Nanobody mutations against a Porphyromonas Imm10 family immunity protein

The surface that the nanobody covered on this Imm10 family immunity protein from Porphyromonas took in a short helix, several strands and their neighbouring loops. It mixed acidic and polar side chains with leucine, methionine and tyrosine. All structures and binding changes described here came from computational prediction, and none was measured in the lab.

Target sequence: MKIKFTANKIAYESNVGENYNMIGFSDNGDDPNQYVIIQKAIAFDPQDIELGMDSYYFEYIDQSNSGYDICRNASANKNGILFELKENAIEGIESIEIVIENSYTIENWEEFKTIFDEIFSDI

Starting nanobody: EVQLVESGGGLVQTGDSLRLSCAASGSTSIFLIMAWFRQAPGKQRELVARVDNGGNTYYADFAKVRFTISRDTAKQTVYLQMSSLRPEDTAVYYCAVPQGLKYYWGQGTQVTVSS

This is the structural model for those sequences.
């Protein structure tokens, strides 16, 4: 199945003190029906590796639609984002396309893209 | 908040079997990865085995032959079947689950294997 939704709220943050990068998309910021959250540690420790957490964490709606390193391709431009998932990464889901609502503007595109590219740097 | 409760430890003899259990609960009904670690006195905590929600397993070299990890997804419970136990398996066994970028640990269950 190919998922598609329109986002009207986009969050992005690089937090060195708490050791994470994150991006998030939702179709209704305060009460989302559809969302994606992606988080990646800036520095992995040995236990991350032992637990298989040595990549980004990806979640769509809830933890049943989540995983580490589950995208075979991820791309972003100012009109939208496409996540193509690895085979069987999330049951029943092949891809997630996020269309950025026409009236919405990412305030700092360069910062967003830097964080996005860092999260997906190993693809 | 994730809560982990281990059980099944005890005092056994060389060659015995034990089955450890760890029940996990939290803000969600499913965990991507569930794992067993152990820590012997004076040693660092080490991975024993892990299993993902698809049933894929990974074992430390010392565990590959004698130990089997499994999970019951409906109960969010992970098991460690230990067979042919040896005195060097004596340790506190810990359950661990990641959630996002964090780890949660149980309190541990003691396994003591006498000669």
């Amino acid at each position: 199945m190919k998922i598609k939704f329109t986002a009207n709220k986009i969050a992005y943050e690089s937090n060195v003190g708490e050791n994470y990068n994150m991006i998030g998309f939702s179709d209704n910021g305060d009460d989302p029906n559809q969302y994606v959250i992606i988080q990646k540690a800036i520095a992995f420790d040995p236990q991350d590796i032992e637990l298989g957490m040595d990549s980004y964490y990806f979640e769509y709606i809830d933890q049943s639609n989540s995983g580490y390193d589950i995208c075979r391709n991820a791309s972003a431009n100012k009109n939208g984002i496409l996540f193509e998932l690895k085979e069987n990464a999330i049951e029943g889901i092949e891809s997630i396309e996020i269309v950025i609502e026409n009236s919405y503007t990412i305030e700092n595109w360069e910062e967003f893209k830097t964080i996005f590219d860092e999260i997906f740097s190993d693809i | 908040e994730v809560q982990l409760v281990e059980s099944g430890g005890g005092l056994v003899q060389t060659g015995d079997s034990l089955r450890l259990s760890c029940a996990a609960s939290g803000s969600t009904s499913i965990f991507l990865i569930m794992a067993w670690f152990r820590q012997a006195p004076g040693k660092q905590r080490e991975l024993v085995a892990r299993v993902d929600n698809g049933g894929n397993t990974y074992y430390a070299d010392f565990a590959k032959v004698r130990f089997t990890i499994s999970r019951d997804t409906a109960k969010q419970t992970v098991y460690l079947q230990m067979s042919s136990l040896r005195p060097e398996d004596t340790a506190v066994y810990y359950c661990a689950v990641p959630q996002g970028l964090k780890y949660y640990w149980g309190q541990g269950t003691q396994v003591t294997v006498s000669s």

Residues are numbered sequentially along each chain, without an antibody numbering scheme. In the starting model, the nanobody's CDR1 lay against target Y57 and S66 to Y68. Its CDR2 and framework met the target helix, which runs from Q47 to L51, and its CDR3 reached from that helix across to target Q39, K40 and Q63. Every mutation was in the nanobody, and each step was compared with the current lead, initially the starting design.

The first step tested Y103->K, and this variant was predicted to bind far more strongly than the starting design. In CDR3, Y103 had hydrogen-bonded to target D45 and D48. The lysine formed salt bridges with both and still lay against target Q47, L51 and M53. It probably suited the site because its charged tip complemented the two carboxylates while its hydrocarbon stem preserved the packing. This variant became the current lead.

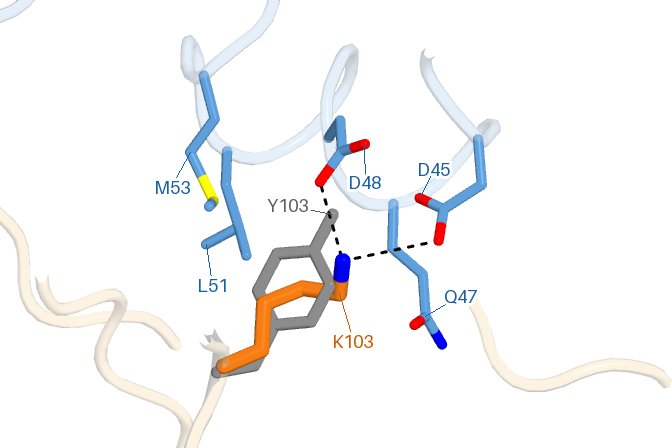
Y103->K beside target D45, Q47, D48, L51 and M53, with the old side chain gray, the new one orange and target residues blue. Here and below, any dashes link polar atoms that lie close in one sampled model; only those that persist from model to model count as bonds in the text.

Predicted binding after T28->D/Q99->L/K102->S was about the same. Nanobody positions 28 and 99 both lost hydrogen bonds to target Q63, although L99 still rested on it and nanobody S29 moved into contact. Position 102 only grazed target M53 with either side chain. The two hydrogen bonds seemed dispensable or were offset by new packing. The lead was unchanged.

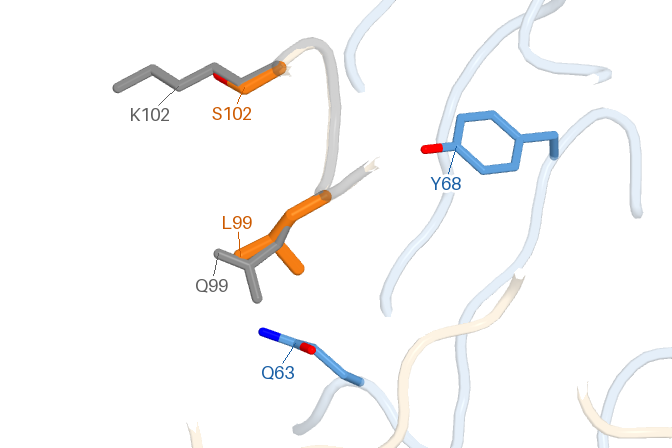
Q99->L and K102->S with target Q63 and Y68.

In this model, L32->P appeared to leave the nanobody no better or worse at binding. This CDR1 position stayed against target Y68 and traded target S66 for Q63, while nanobody P98 also reached Y68. The compact proline ring was apparently an adequate nonpolar substitute for leucine, but the mutation was not kept.

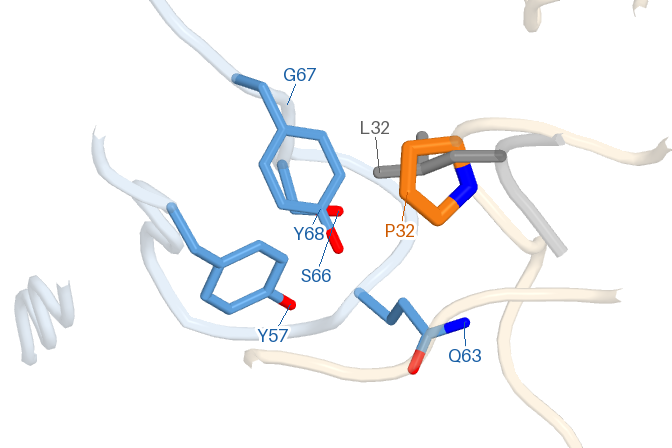
L32->P among target Y57, Q63, S66, G67 and Y68.

Applied to the current lead, T28->Q/L32->T/G100->Y was predicted to disfavor binding. Q28 lacked the hydrogen bond to target Q63, and T32 no longer touched target Y68. In CDR3, Y100 kept the glycine's backbone hydrogen bond to target Y68 and added contacts with target Y57 and Q63. Weaker CDR1 packing or the bulk of the tyrosine may have outweighed those additions, and the set was dropped.

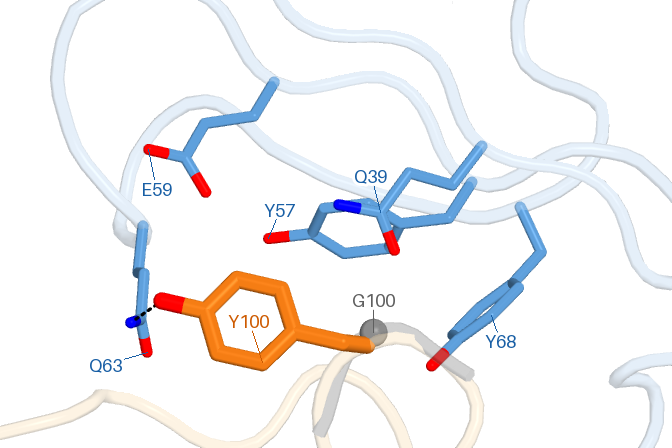
G100->Y with target Q39, Y57, E59, Q63 and Y68.

The next variant carried L32->V/P98->T/K102->T/K103->R, and its computed binding was on par with the current lead's. R103 retained both salt bridges and added a hydrogen bond to target Q47, suggesting that either positive side chain could serve there. T98 hydrogen-bonded to target Y68, V32 lay against target Y57, G67 and Y68, and T102 remained peripheral. Nanobody T28 and I33 each lost a contact. The lead stayed in place.

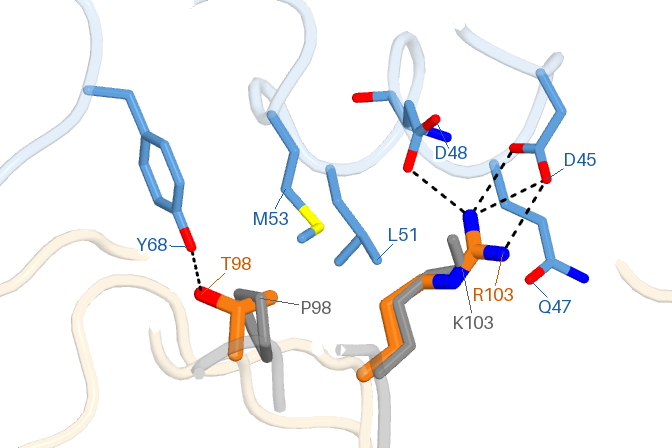
K103->R and P98->T with target D45, Q47, D48, L51, M53 and Y68.

Binding after L32->N/P98->L/Q99->M was predicted to be much weaker. M99 lost the glutamine's hydrogen bond to target Q63 and hardly reached the surface, and nanobody K103 came away from target Q47. Yet N32 gained a hydrogen bond to target S66, and L98 added contact with target L51. The contacts did not readily explain so large a loss, and the variant was discarded.

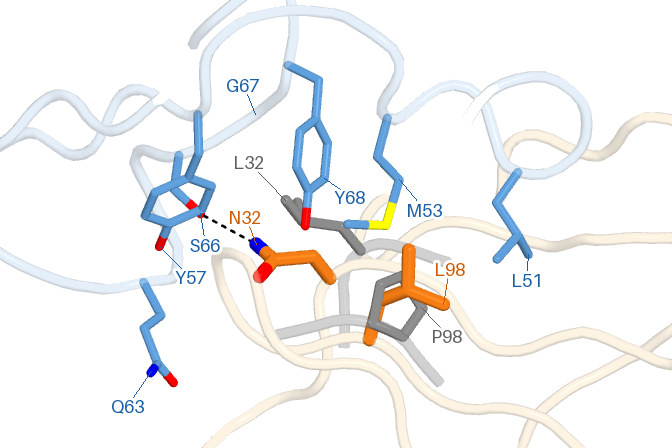
L32->N and P98->L with target L51, M53, Y57, Q63, S66, G67 and Y68.

In the model, T28->D/L32->P/I33->V/P98->A appeared to leave the nanobody better at binding. D28 lost the hydrogen bond to target Q63, and P32 lay against target Y57 and Y68. The smaller V33 kept target L51 and Y68, and A98 kept target M53. Nearby, nanobody I30 and N53 gained hydrogen bonds to target Q63 and the backbone of target S66, respectively. Smaller side chains may have let the loops settle closer, but L32->P alone had been neutral and no single mutation could be credited. All four were carried forward in the new lead.

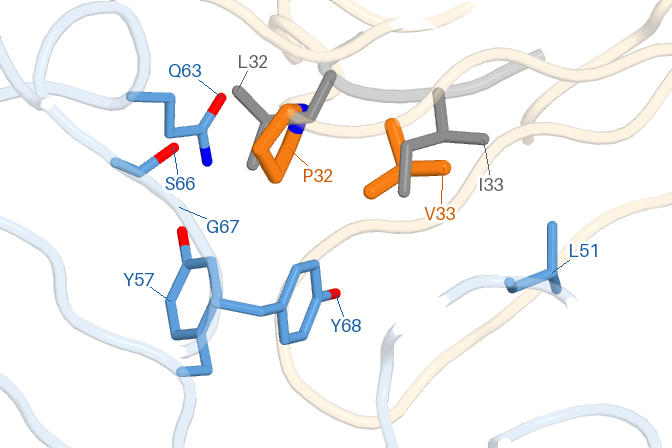
L32->P and I33->V with target L51, Y57, Q63, S66, G67 and Y68.

Introduced into that lead, P32->T/R50->M/N53->R/L101->F strongly disfavored predicted binding. In CDR2, M50 could not make the arginine's hydrogen bond to the backbone of target E50. T32 lost target Y57, and nanobody I30 and V33 also shed packing. R53 hydrogen-bonded to target Q63 and S66, and F101 added target A41 and a backbone hydrogen bond to target Q39. These gains apparently failed to offset the losses, and the set was dropped.

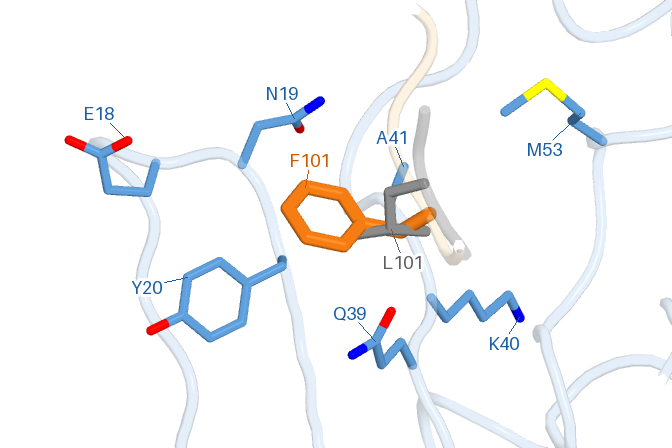
L101->F with target E18, N19, Y20, Q39, K40, A41 and M53.

For the D28->L variant, modelled binding was on par with that of the current lead. Aspartate and leucine both only brushed target Q63. Exchanging a charged side chain for a nonpolar one probably mattered little because this position sat at the rim of the interface. D28 was retained.

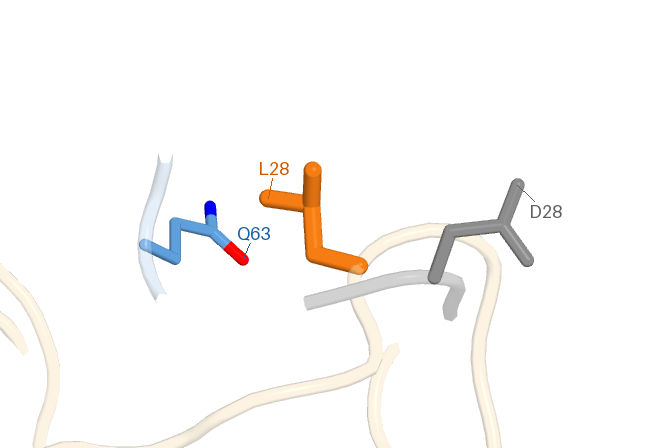
D28->L near target Q63.

Computed binding after S29->L/P32->K/G54->S/G100->N was weaker. Positions 29 and 54 made little or no contact before or after. K32 hydrogen-bonded to the backbone of target S66 but left target Y57, which N100 now touched while keeping its backbone bond to target Y68. Nanobody I30 lost its packing on target Q63 and S64, and V33 lost target Y68, suggesting a looser CDR1. The lead was unchanged.

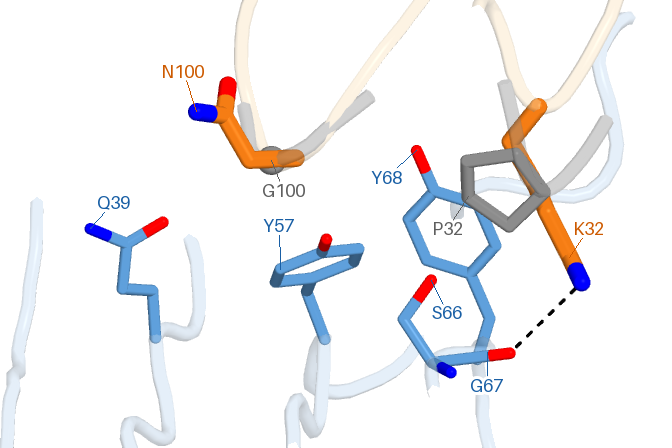
P32->K and G100->N with target Q39, Y57, S66, G67 and Y68.

In this model, I30->T/G54->L/A98->D/G100->F appeared to leave the nanobody far worse at binding. F100 lost the backbone hydrogen bond to target Y68, and nanobody Q99 lost its bonds to target Y57 and Y68. T30 still bonded to target Q63 but left S64, and L54 only skimmed the surface. D98 hydrogen-bonded to target Y68 but put a charge against nonpolar target M53. Disrupted CDR3 anchoring was a plausible cause, and none of the four was kept.

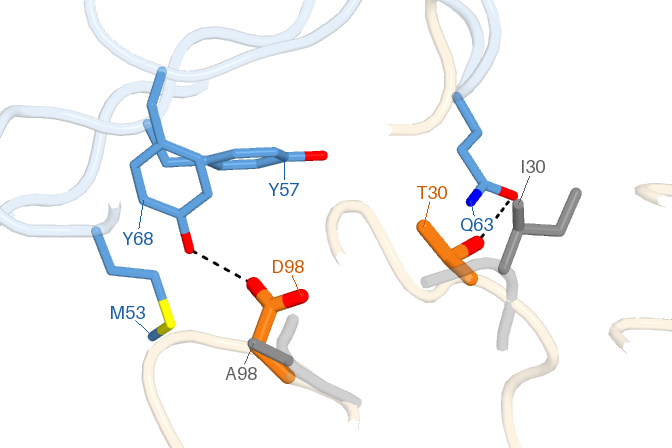
I30->T and A98->D with target M53, Y57, Q63 and Y68, showing the old nanobody laid onto the new pose.

Applied to the current lead, P32->V/V33->I/Q99->L was predicted to be roughly neutral for binding. V32 exchanged target Y57 for S66 and G67, and I33 lost target L51, but both stayed on target Y68. L99 lay against target Y57 and Q63 without the glutamine's hydrogen bonds. Nonpolar packing seemed sufficient at these positions, and the lead stood.

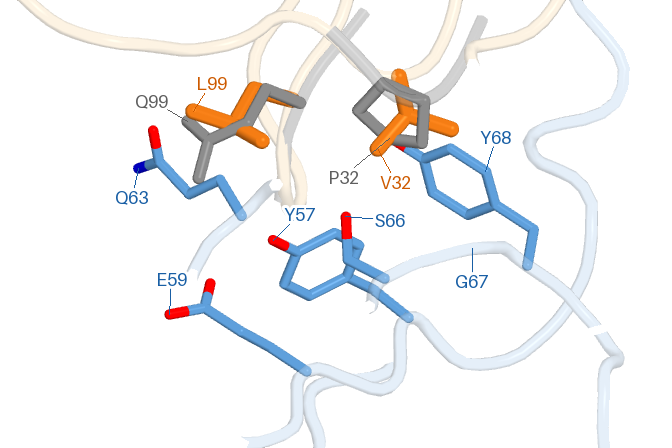
P32->V and Q99->L with target Y57, E59, Q63, S66, G67 and Y68.

The variant with S29->T/A35->G/G54->T/K103->L was expected to bind more weakly than the current lead. The first three positions had at most glancing contact with the target. L103 packed against target Q47, L51 and M53 but could not form the salt bridges to target D45 and D48. That loss was the likeliest cause, consistent with the earlier tyrosine, lysine and arginine results, although it was not isolated here. The variant was set aside.

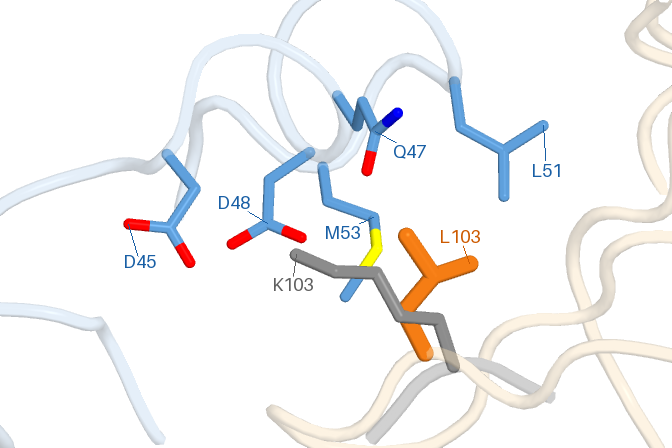
K103->L with target D45, Q47, D48, L51 and M53.

Predicted binding after R50->K/G100->V/L101->M was much weaker. K50 preserved the arginine's contacts with target E50 and L51, and V100 kept the backbone bond to target Y68 while touching Y57. M101 traded target Y20 for A41, and the hydrogen bond of nanobody Q99 shifted from target Y57 to Q63. These small changes did not account for the drop, though a branched valine may have strained a loop shape that glycine allowed. The lead was retained.

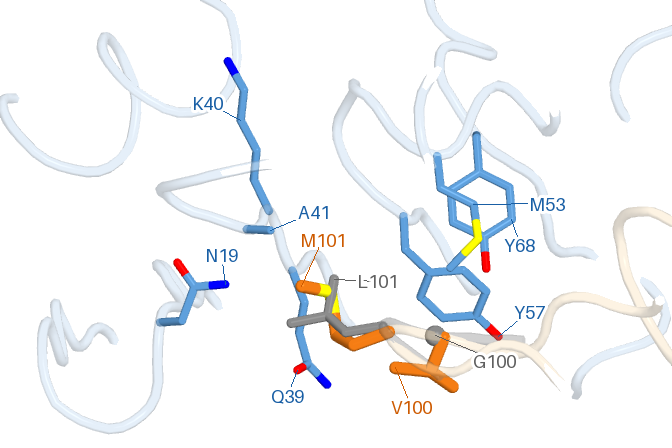
L101->M and G100->V with target N19, Q39, K40, A41, M53, Y57 and Y68.

In the model, A35->L appeared to leave the nanobody worse at binding. At the end of CDR1, the alanine had only grazed target L51, whereas the leucine packed against it. However, nanobody R50 lost its hold on target E50 and L51, and framework L47 lost target E50, despite a new salt bridge from framework R45 to that glutamate. The larger side chain probably pushed the helix away from its other partners, and A35 was kept.

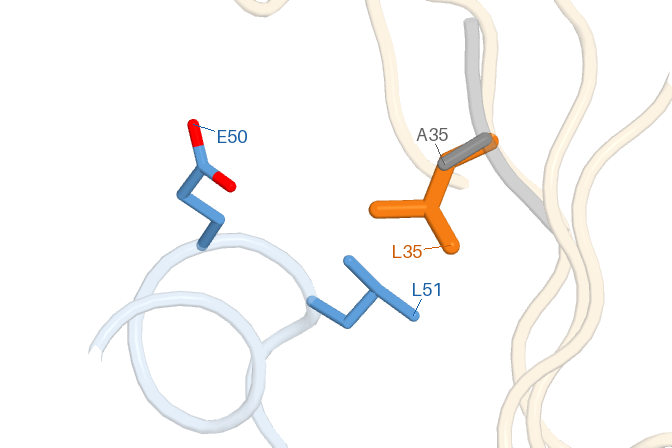
A35->L beside target E50 and L51.

Applied to the current lead, S29->A/N53->Q/Q99->L was predicted to favor binding. In CDR2, the longer Q53 kept the hydrogen bond to the backbone of target S66, added bonds to its side chain and to the backbone of target Q63, and touched target S64. L99 lost the hydrogen bond to target Y57 but kept its packing and its backbone bond to target Y68, and A29 stayed peripheral. Since Q99->L had appeared in two neutral sets, Q53 was the likeliest contributor, though it was never tested alone. All three were carried forward.

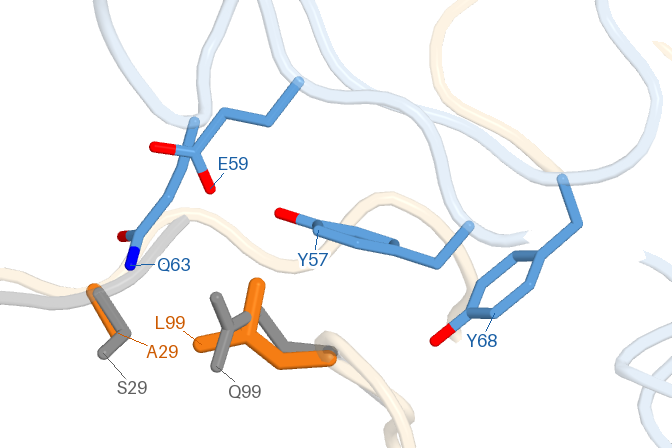
Q99->L and S29->A with target Y57, E59, Q63 and Y68.

That variant was the best overall, with a confidently modelled interface and far stronger predicted binding than the start. It differed from the starting nanobody by T28->D/S29->A/L32->P/I33->V/N53->Q/P98->A/Q99->L/Y103->K.

Final nanobody: EVQLVESGGGLVQTGDSLRLSCAASGSDAIFPVMAWFRQAPGKQRELVARVDQGGNTYYADFAKVRFTISRDTAKQTVYLQMSSLRPEDTAVYYCAVALGLKKYWGQGTQVTVSS

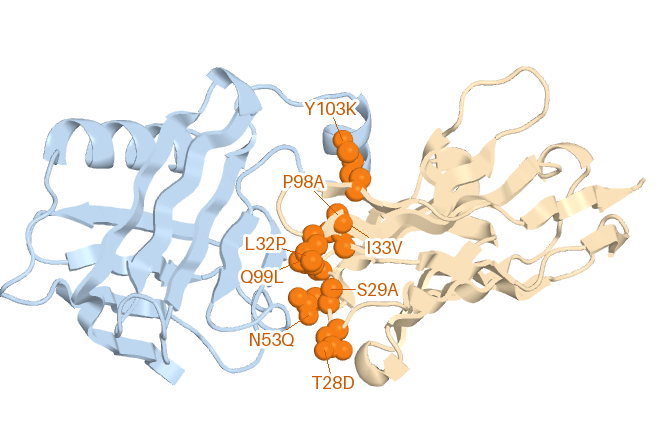
The whole final complex, with the target pale blue, the nanobody pale orange and side chains that differ from the start as orange spheres.

The predictions most clearly favored a long, positively charged side chain at nanobody position 103, pairing with target D45 and D48 while lying across L51 and M53. The target helix was also held by nanobody F37, L47, R50 and W105, with room left by a small residue at 35. Around target Y57 and Y68, the favored designs had compact nonpolar residues at nanobody positions 32, 33 and 98, leucine or glutamine at 99, and backbone hydrogen bonds from 99 and 100. Target Q63 to S66 was met by nanobody I30 and the hydrogen-bonding amide of Q53, and target Q39 and K40 by nanobody L101. Nanobody positions 28, 29 and 102 appeared to contribute little.

The predictions argued against removing the charge at nanobody position 103 or adding bulk at 35. Every variant that replaced nanobody G100, R50 or L101, or put a polar residue at 32, also had weaker predicted binding, although each carried other mutations that may have shared the blame.